# Side-chain replacements in a minibinder against a DUF924 protein

The target was a DUF924 domain-containing protein from Pseudomonadota, and the sequence used may represent a single domain of it. Its binding site spanned helices and neighbouring loops, with aromatic and aliphatic side chains set among charged ones.

Target sequence: MTNRIEDILQFWFGYFPTPYTPDKTKKDMWFANGSAYDSDIFIQFGLDYEKAINGELDHWVDSYRGRLALIILLDQFSRHIHRGSAQAFAQDEKAQVLCVEGIGAGDDGKCHAIERSFFYLPLEHAENLDKQNLCIKAYEQLVNDVPEAYQKHFEVTLSFAKSHHFVIEKFGRFPELNEILGRDSTAEELAFIASGKYSFL

The starting design was an 85-residue minibinder: MREREKFEFTLSDKTKRKMKKRMSEVAGGDEDVEKLIDEFLSRPVISLGDLFELASQVGSLGKEKNRVSKRLVGIFVFYVMFDDD

Structure prediction before any mutation:
């Protein structure tokens, strides 16, 4: 049954009112109050997540919908399920590979514009400058593909991607993650952390 | 070069009151944070640069304020994406 793919995507994206705008009921989960959804995500999708990390769902890449659902499981649901733990980030590289391979296959171009923004999000999380460069290129193209009347959402998304890119260009990693990941910070990274600059990333 | 660093929002008083209410809840009674929020919302035109500056100023008050910074940014984004108040 293919319903698990669509169950994941329906939960995360809801119902698109237009080709370029989100389901407004999902904004709270995405932007303002995500931790309120952690238990529901674990209860409904914890088994799918465990299967994904064990490779049992790798065949989902056979469709662009299945690839997107894997990206959501590994990049987004991981952060909900493992909030406050290094394990939240443990699937990031797998999600990044799914994204890069998906772009090469043209899967991103088949997605709704809002879906595309989450398709690329694993690259924004990458501690790798080449992936960060690809992320910027991908979000720039997304902005250009959307009619001007709807570009505001995607321009804000691109702005956050540029902020992440700056940090990786400067340090090669996200200094704010050093403590949770058990990594020693350099003196320059400690100064950056103390400055509060990009504290919201 | 596009003016993304200067991308600007003119927010209604109603939207600012809704934002203020939610942002104050996140501030948790911290008067320094409340002052920064009030100054930020007092601007007739607000840019993404202004938002990132607010977040930086709050984050500079201490490591424990990084969570507050993230939530303040998230609240702003919630209200300004697609202008649906």
């Amino acid at each position: 049954m293919t319903n698990r793919i669509e169950d994941i995507l329906q939960f995360w994206f809801g119902y698109f009112p237009t080709p370029y705008t989100p389901d407004k009921t999902k904004k709270d989960m995405w932007f303002a109050n995500g931790s309120a959804y952690d238990s529901d995500i674990f209860i409904q999708f914890g088994l799918d997540y465990e299967k994904a990390i064990n490779g049992e769902l790798d065949h989902w890449v056979d469709s662009y919908r299945g690839r997107l659902a894997l990206i959501i499981l590994l990049d987004q649901f991981s952060r909900h399920i493992h909030r406050g733990s290094a394990q939240a980030f443990a699937q990031d590289e797998k999600a990044q590979v799914l994204c890069v391979e998906g772009i090469g296959a043209g899967d991103d171009g088949k997605c709704h514009a809002i879906e595309r923004s989450f398709f690329y999000l694993p690259l924004e999380h990458a501690e790798n400058l080449d992936k960060q460069n690809l992320c910027i290129k991908a979000y720039e193209q997304l902005v250009n593909d959307v009619p001007e009347a709807y570009q505001k959402h995607f321009e804000v998304t691109l702005s956050f991607a540029k902020s992440h890119h700056f940090v990786i260009e400067k340090f090669g990693r996200f200094p704010e993650l050093n403590e949770i990941l058990g990594r020693d910070s350099t003196a320059e990274e400690l100064a950056f952390i103390a400055s509060g600059k990009y504290s919201f990333l | 070069m596009r003016e993304r660093e200067k991308f600007e929002f003119t927010l209604s008083d109603k939207t600012k009151r809704k934002m203020k209410k939610r942002m104050s809840e996140v501030a948790g009674g911290d008067e320094d944070v409340e002052k920064l929020i009030d100054e930020f919302l007092s601007r007739p035109v607000i840019s993404l640069g202004d938002l990132f500056e607010l977040a930086s100023q709050v984050g500079s008050l201490g490591k424990e304020k990084n969570r507050v910074s993230k939530r303040l940014v998230g609240i702003f984004v919630f209200y300004v994406m697609f202008d649906d108040d």

Every structure and binding outcome described here was computed rather than measured. Each variant made one replacement in the incumbent, the best design up to that point, and was compared with it.

## Helix 4 and the C-terminal loop

All told, the variant taking binder Asp84 to Lys was predicted to bind more weakly, and the start remained the incumbent. Asp84, in the C-terminal loop, had packed against target Lys24 and formed a salt bridge with it. Lysine found no lasting partner, probably because like charges now faced each other.

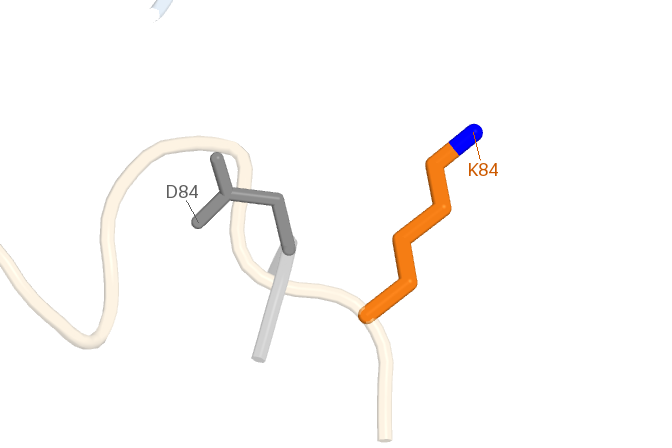
Asp84 to Lys, with the old binder overlaid on the new pose, the old side chain gray and the new one orange; target residues, blue in close-ups, were too distant to draw. Each close-up shows one of several predicted models, with close polar atoms joined by dashes; only those that persist from model to model count as bonds in the text.

Our model estimated that changing binder Phe78 to Met greatly boosted binding, and this variant became the incumbent. From helix 4, phenylalanine had touched target Lys27, Asp28 and Ala32, with a backbone hydrogen bond to Lys27. Methionine kept all of these and also reached target Phe31, suggesting that a flexible chain fitted better than a rigid ring. Binder Phe82 gained contacts with target His153 and Phe154, while target Glu176 exchanged a hydrogen bond with binder Asn66 for a salt bridge with binder Lys70.

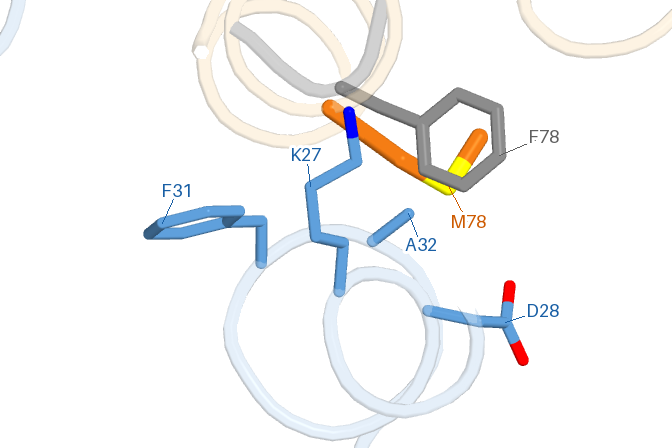
Phe78 to Met, with target Lys27, Asp28, Phe31 and Ala32.

If binder Met81 was changed to Leu, predicted binding became far worse, so Met81 stayed. This loop methionine had rested on target His153 and Val156 and made a backbone hydrogen bond to target Lys27. Leucine touched target Lys152 and His153 but lost Val156 and the bond. Its shorter, branched chain apparently could not sit in the same place.

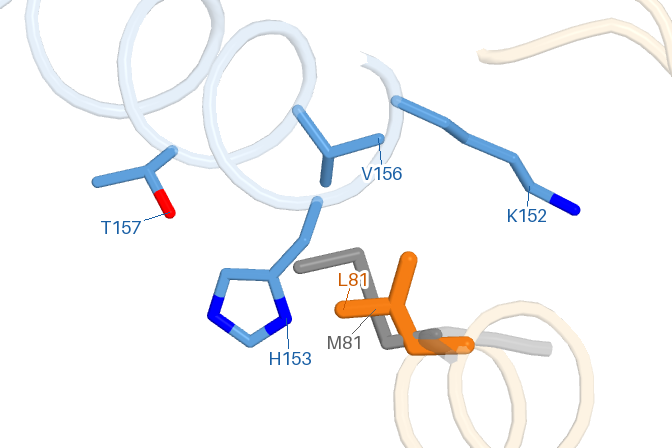
Met81 to Leu, with target Lys152, His153, Val156 and Thr157.

Versus the incumbent, binder Phe82 to Ile was computed to bind far worse and was dropped. The ring had contacted target Thr21, Pro22, Ile114, His153 and Phe154, while its backbone hydrogen-bonded to His153. Isoleucine met only target Pro22, Lys24 and Lys27. A broad aromatic face seemed necessary to span this largely nonpolar patch.

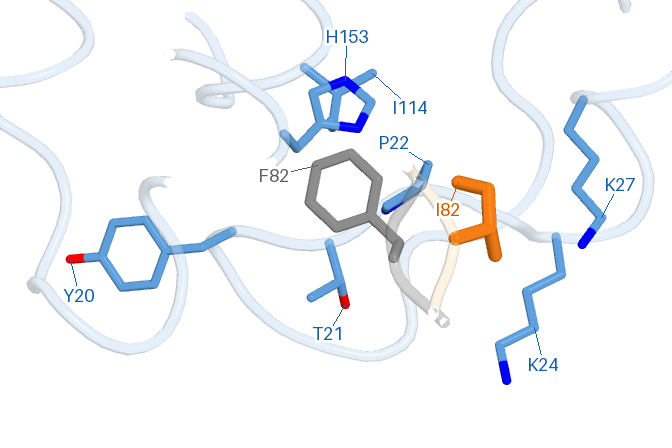
Phe82 to Ile, with target residues including Thr21, Pro22, Lys24, Lys27, Ile114 and His153.

## Helices 3 and 4

Modelled binding after binder Ala55 to Leu was worse than that of the incumbent, which was retained. Alanine, in helix 3, had lain against target Phe200 and made a backbone hydrogen bond to target Ser199. Leucine kept only the Phe200 contact, and binder Phe52 parted from target Phe160. The added bulk may have held the helix away from the surface.

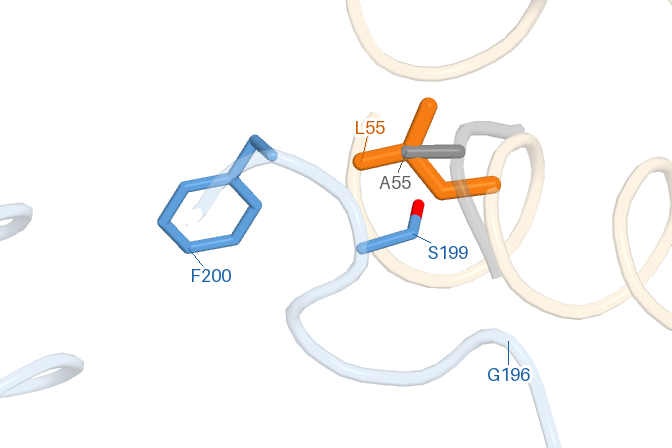
Ala55 to Leu, with target Gly196, Ser199 and Phe200.

With binder Asn66 changed to Ser, predicted affinity stayed about level, and the incumbent stood. In helix 4, asparagine had leaned on target Ser199. Serine hydrogen-bonded to that residue's backbone and to target Glu176, but binder Lys70 lost its salt bridge to Glu176. These polar gains and losses may have cancelled.

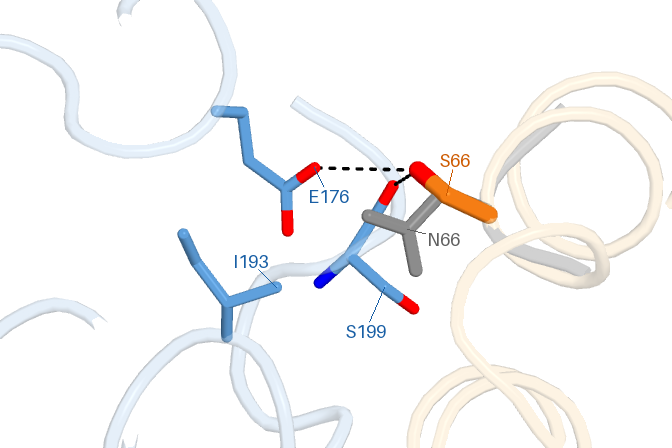
Asn66 to Ser, with target Glu176, Ile193 and Ser199.

All told, the binder Val77 to Ala variant was expected to bind more weakly and was set aside. Valine had reached from helix 4 to both Phe31 and Phe160 of the target, whereas alanine reached only Phe31. Removing two methyl groups probably left the space between those rings underfilled.

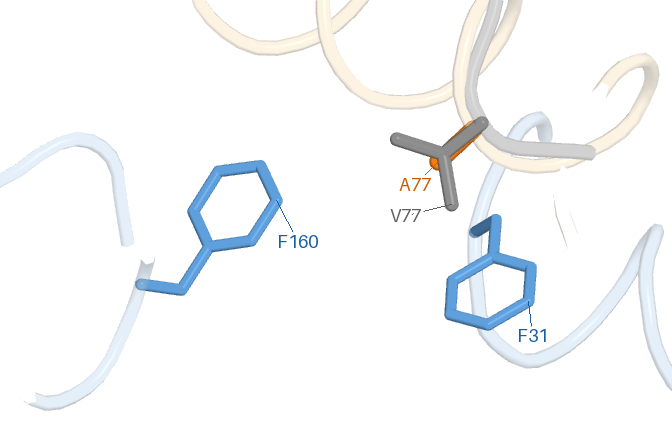
Val77 to Ala, with target Phe31 and Phe160.

Our model estimated that binder Ala55 to Ile diminished binding, so alanine remained. Like leucine, isoleucine kept the contact with target Phe200 but gave up the backbone hydrogen bond to target Ser199. Two differently branched side chains had now behaved alike, which pointed to size as the likely difficulty.

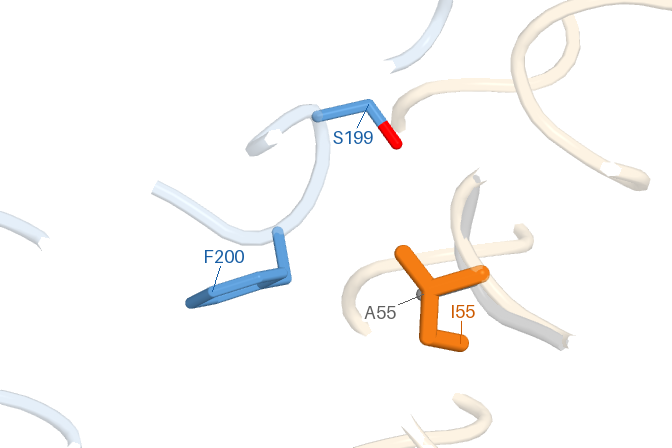
Ala55 to Ile, with target Ser199 and Phe200.

## Helix 4 and the N-terminal loop

If binder Gly74 was changed to His, the design was predicted to bind far worse, and glycine was kept. This helix 4 glycine had only grazed target Phe31 and Ala32. Histidine pressed against Phe31 and hydrogen-bonded to its backbone, but the backbone bonds from binder Ala55 to target Ser199 and from binder Met78 to target Lys27 disappeared. Making room for the ring probably disturbed the fit elsewhere.

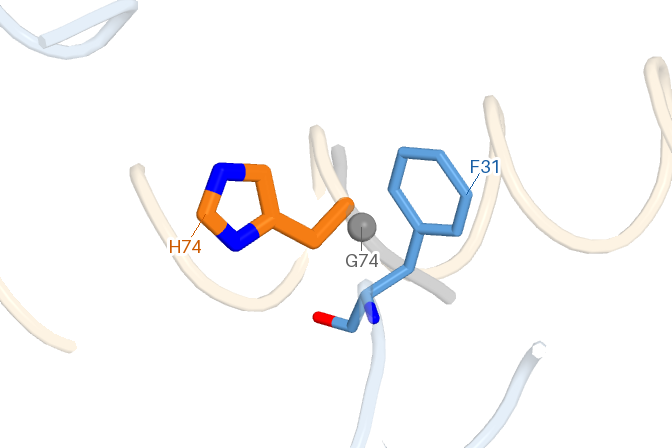
Gly74 to His, with target Phe31.

Versus the incumbent, binder Phe7 to Tyr was modelled as binding about equally well and was not adopted. Both rings, in the N-terminal loop, lay against target Glu155, and tyrosine added a hydrogen bond to it. Such a bond may have earned little because both partners could otherwise bond to water.

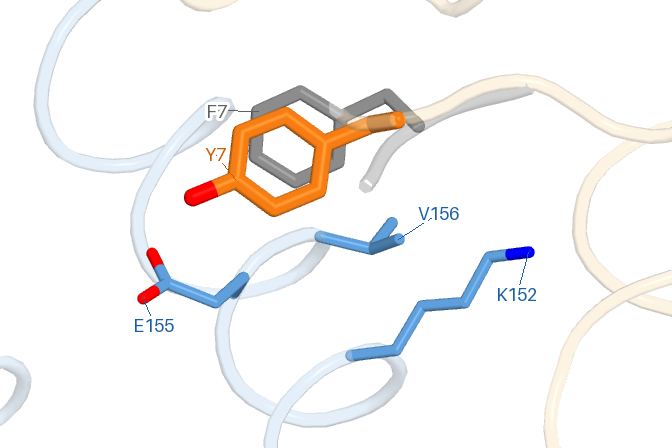
Phe7 to Tyr, with target Lys152, Glu155 and Val156.

Predicted binding after binder Gly74 to Arg was far worse than that of the incumbent, so the variant was discarded. Where glycine had scarcely met the target, arginine contacted target Phe31 and hydrogen-bonded to the backbone of target Trp30. Binder Met78, however, lost its bond to target Lys27 and its contact with target Asp28. As with histidine, a large side chain appeared to unseat a neighbour one helical turn away.

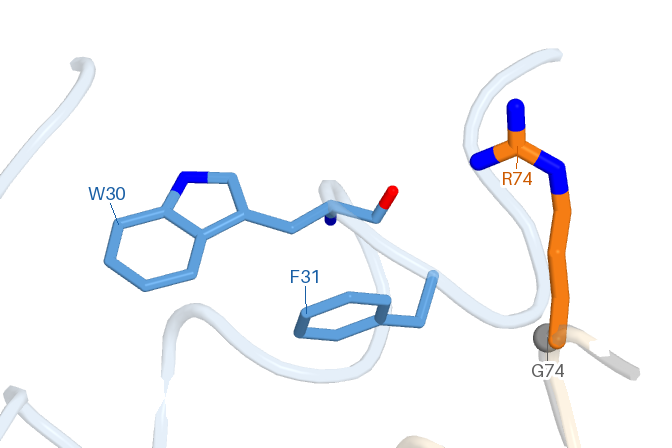
Gly74 to Arg, with target Trp30 and Phe31.

With binder Met78 changed to Leu, computed affinity sank far below that of the incumbent, and methionine stayed. Leucine still touched target Lys27 but lost Asp28, Phe31 and Ala32. The backbone hydrogen bonds from binder positions 78 and 81 to Lys27 also vanished. Since phenylalanine and leucine both ranked far below methionine, hydrophobicity alone seemed insufficient, and a long, unbranched shape probably mattered.

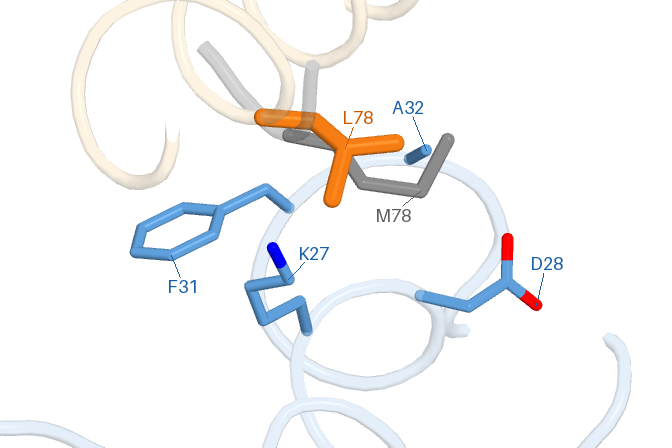
Met78 to Leu, with target Lys27, Asp28, Phe31 and Ala32.

## The loops at the binder's termini

All told, the binder Arg4 to Phe variant was predicted to bind more strongly, and it became the incumbent. Arginine had made no persistent contact with the target. Phenylalanine settled among target Ser159, Lys162, Ser163, Phe166 and Tyr198, where aromatic rings and the lysine's carbon chain offered nonpolar surface. Binder Arg2 also reached target Phe166, and binder Glu5 hydrogen-bonded to target Tyr198. The ring plausibly anchored the loop, outweighing losses that included the backbone bond from binder Glu8 to target Lys152.

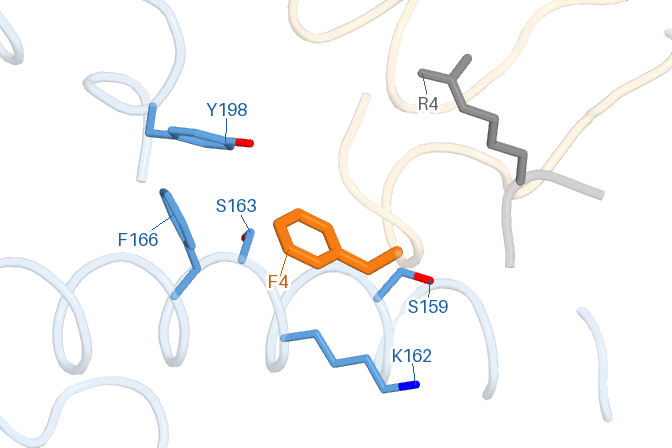
Arg4 to Phe, with the old binder overlaid on the new pose beside target Ser159, Lys162, Ser163, Phe166 and Tyr198.

Our model estimated that binder Arg2 to Leu left binding essentially unchanged, so arginine remained. Either residue rested on target Phe166, and no other contacts shifted. The carbon chain of arginine apparently served as well as leucine did.

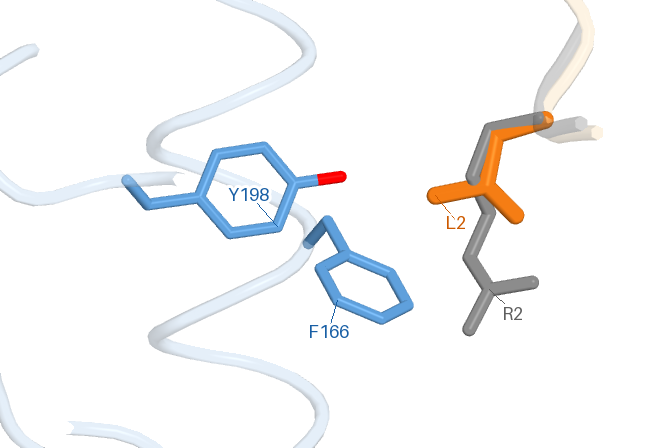
Arg2 to Leu, with target Phe166 and Tyr198.

If binder Phe7 was changed to Leu, the design was expected to bind better, and this variant became the incumbent. Leucine touched target Lys152, Glu155 and Val156, just as phenylalanine had in the preceding incumbent, so its own contacts did not explain the gain. Binder Glu8 did recover its backbone hydrogen bond to target Lys152. Perhaps a side chain smaller than phenylalanine or tyrosine let the loop lie closer.

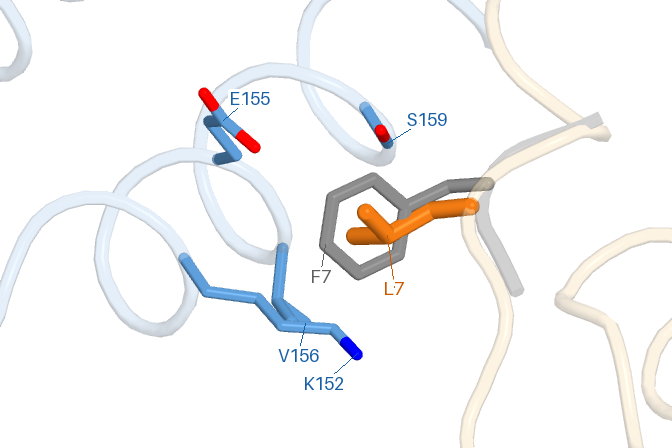
Phe7 to Leu, with target Lys152, Glu155, Val156 and Ser159.

Versus the incumbent, binder Glu8 to Thr was predicted to bind about equally well and was not carried forward. Both residues hydrogen-bonded to target Lys152 through their backbone, which probably explained why the side chain mattered little.

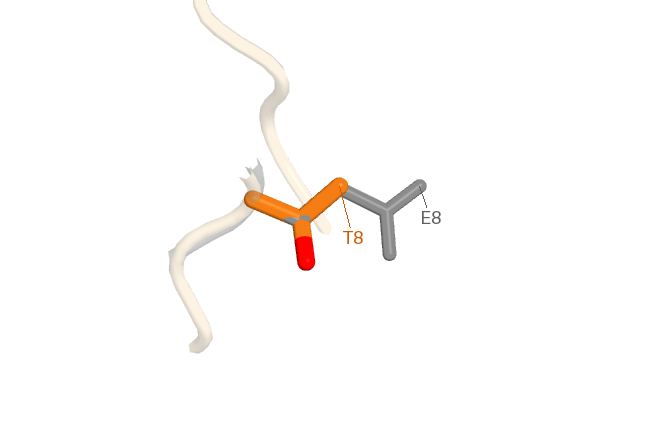
Glu8 to Thr, with no target residue near enough to be drawn.

Computed binding after binder Asp84 to Glu was on par with that of the incumbent, and aspartate stayed. Both acids formed the salt bridge with target Lys24. Taken with the lysine variant, this suggested that charge mattered more here than length.

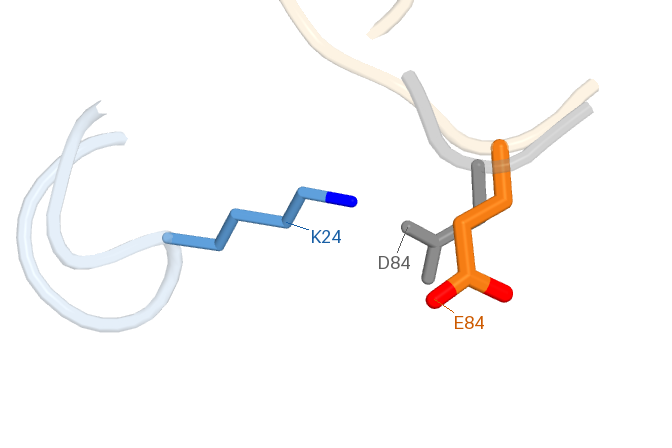
Asp84 to Glu, with target Lys24.

## The interface as a whole

The best design combined Phe78 to Met, Arg4 to Phe and Phe7 to Leu. It was predicted to bind far better than the start, and its interface was modelled with confidence.

Final sequence: MREFEKLEFTLSDKTKRKMKKRMSEVAGGDEDVEKLIDEFLSRPVISLGDLFELASQVGSLGKEKNRVSKRLVGIFVMYVMFDDD

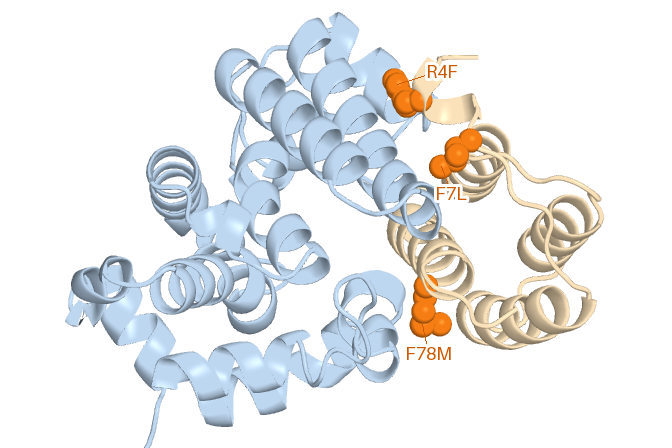
The final complex, with the target pale blue, the binder pale orange and the side chains that differ from the start as orange spheres.

The predictions favored an interface carried by nonpolar side chains of particular shapes. Aromatic rings suited binder position 4, beside target Phe166 and Tyr198, and binder position 82, beside target Pro22, His153 and Phe154. Flexible methionines suited binder positions 78 and 81, near target Lys27 and Phe31. Valine at binder position 77 spanned target Phe31 and Phe160, and leucine was preferred at binder position 7. Either acid at binder position 84 complemented target Lys24, while binder positions 2, 8 and 66 tolerated the one alternative tried at each.

The predictions also favored keeping binder Ala55 and Gly74 small. They argued against bulk at those two positions, even where it added a hydrogen bond, and against branched replacements at binder positions 78, 81 and 82, a smaller side chain at 77 and a positive charge at 84.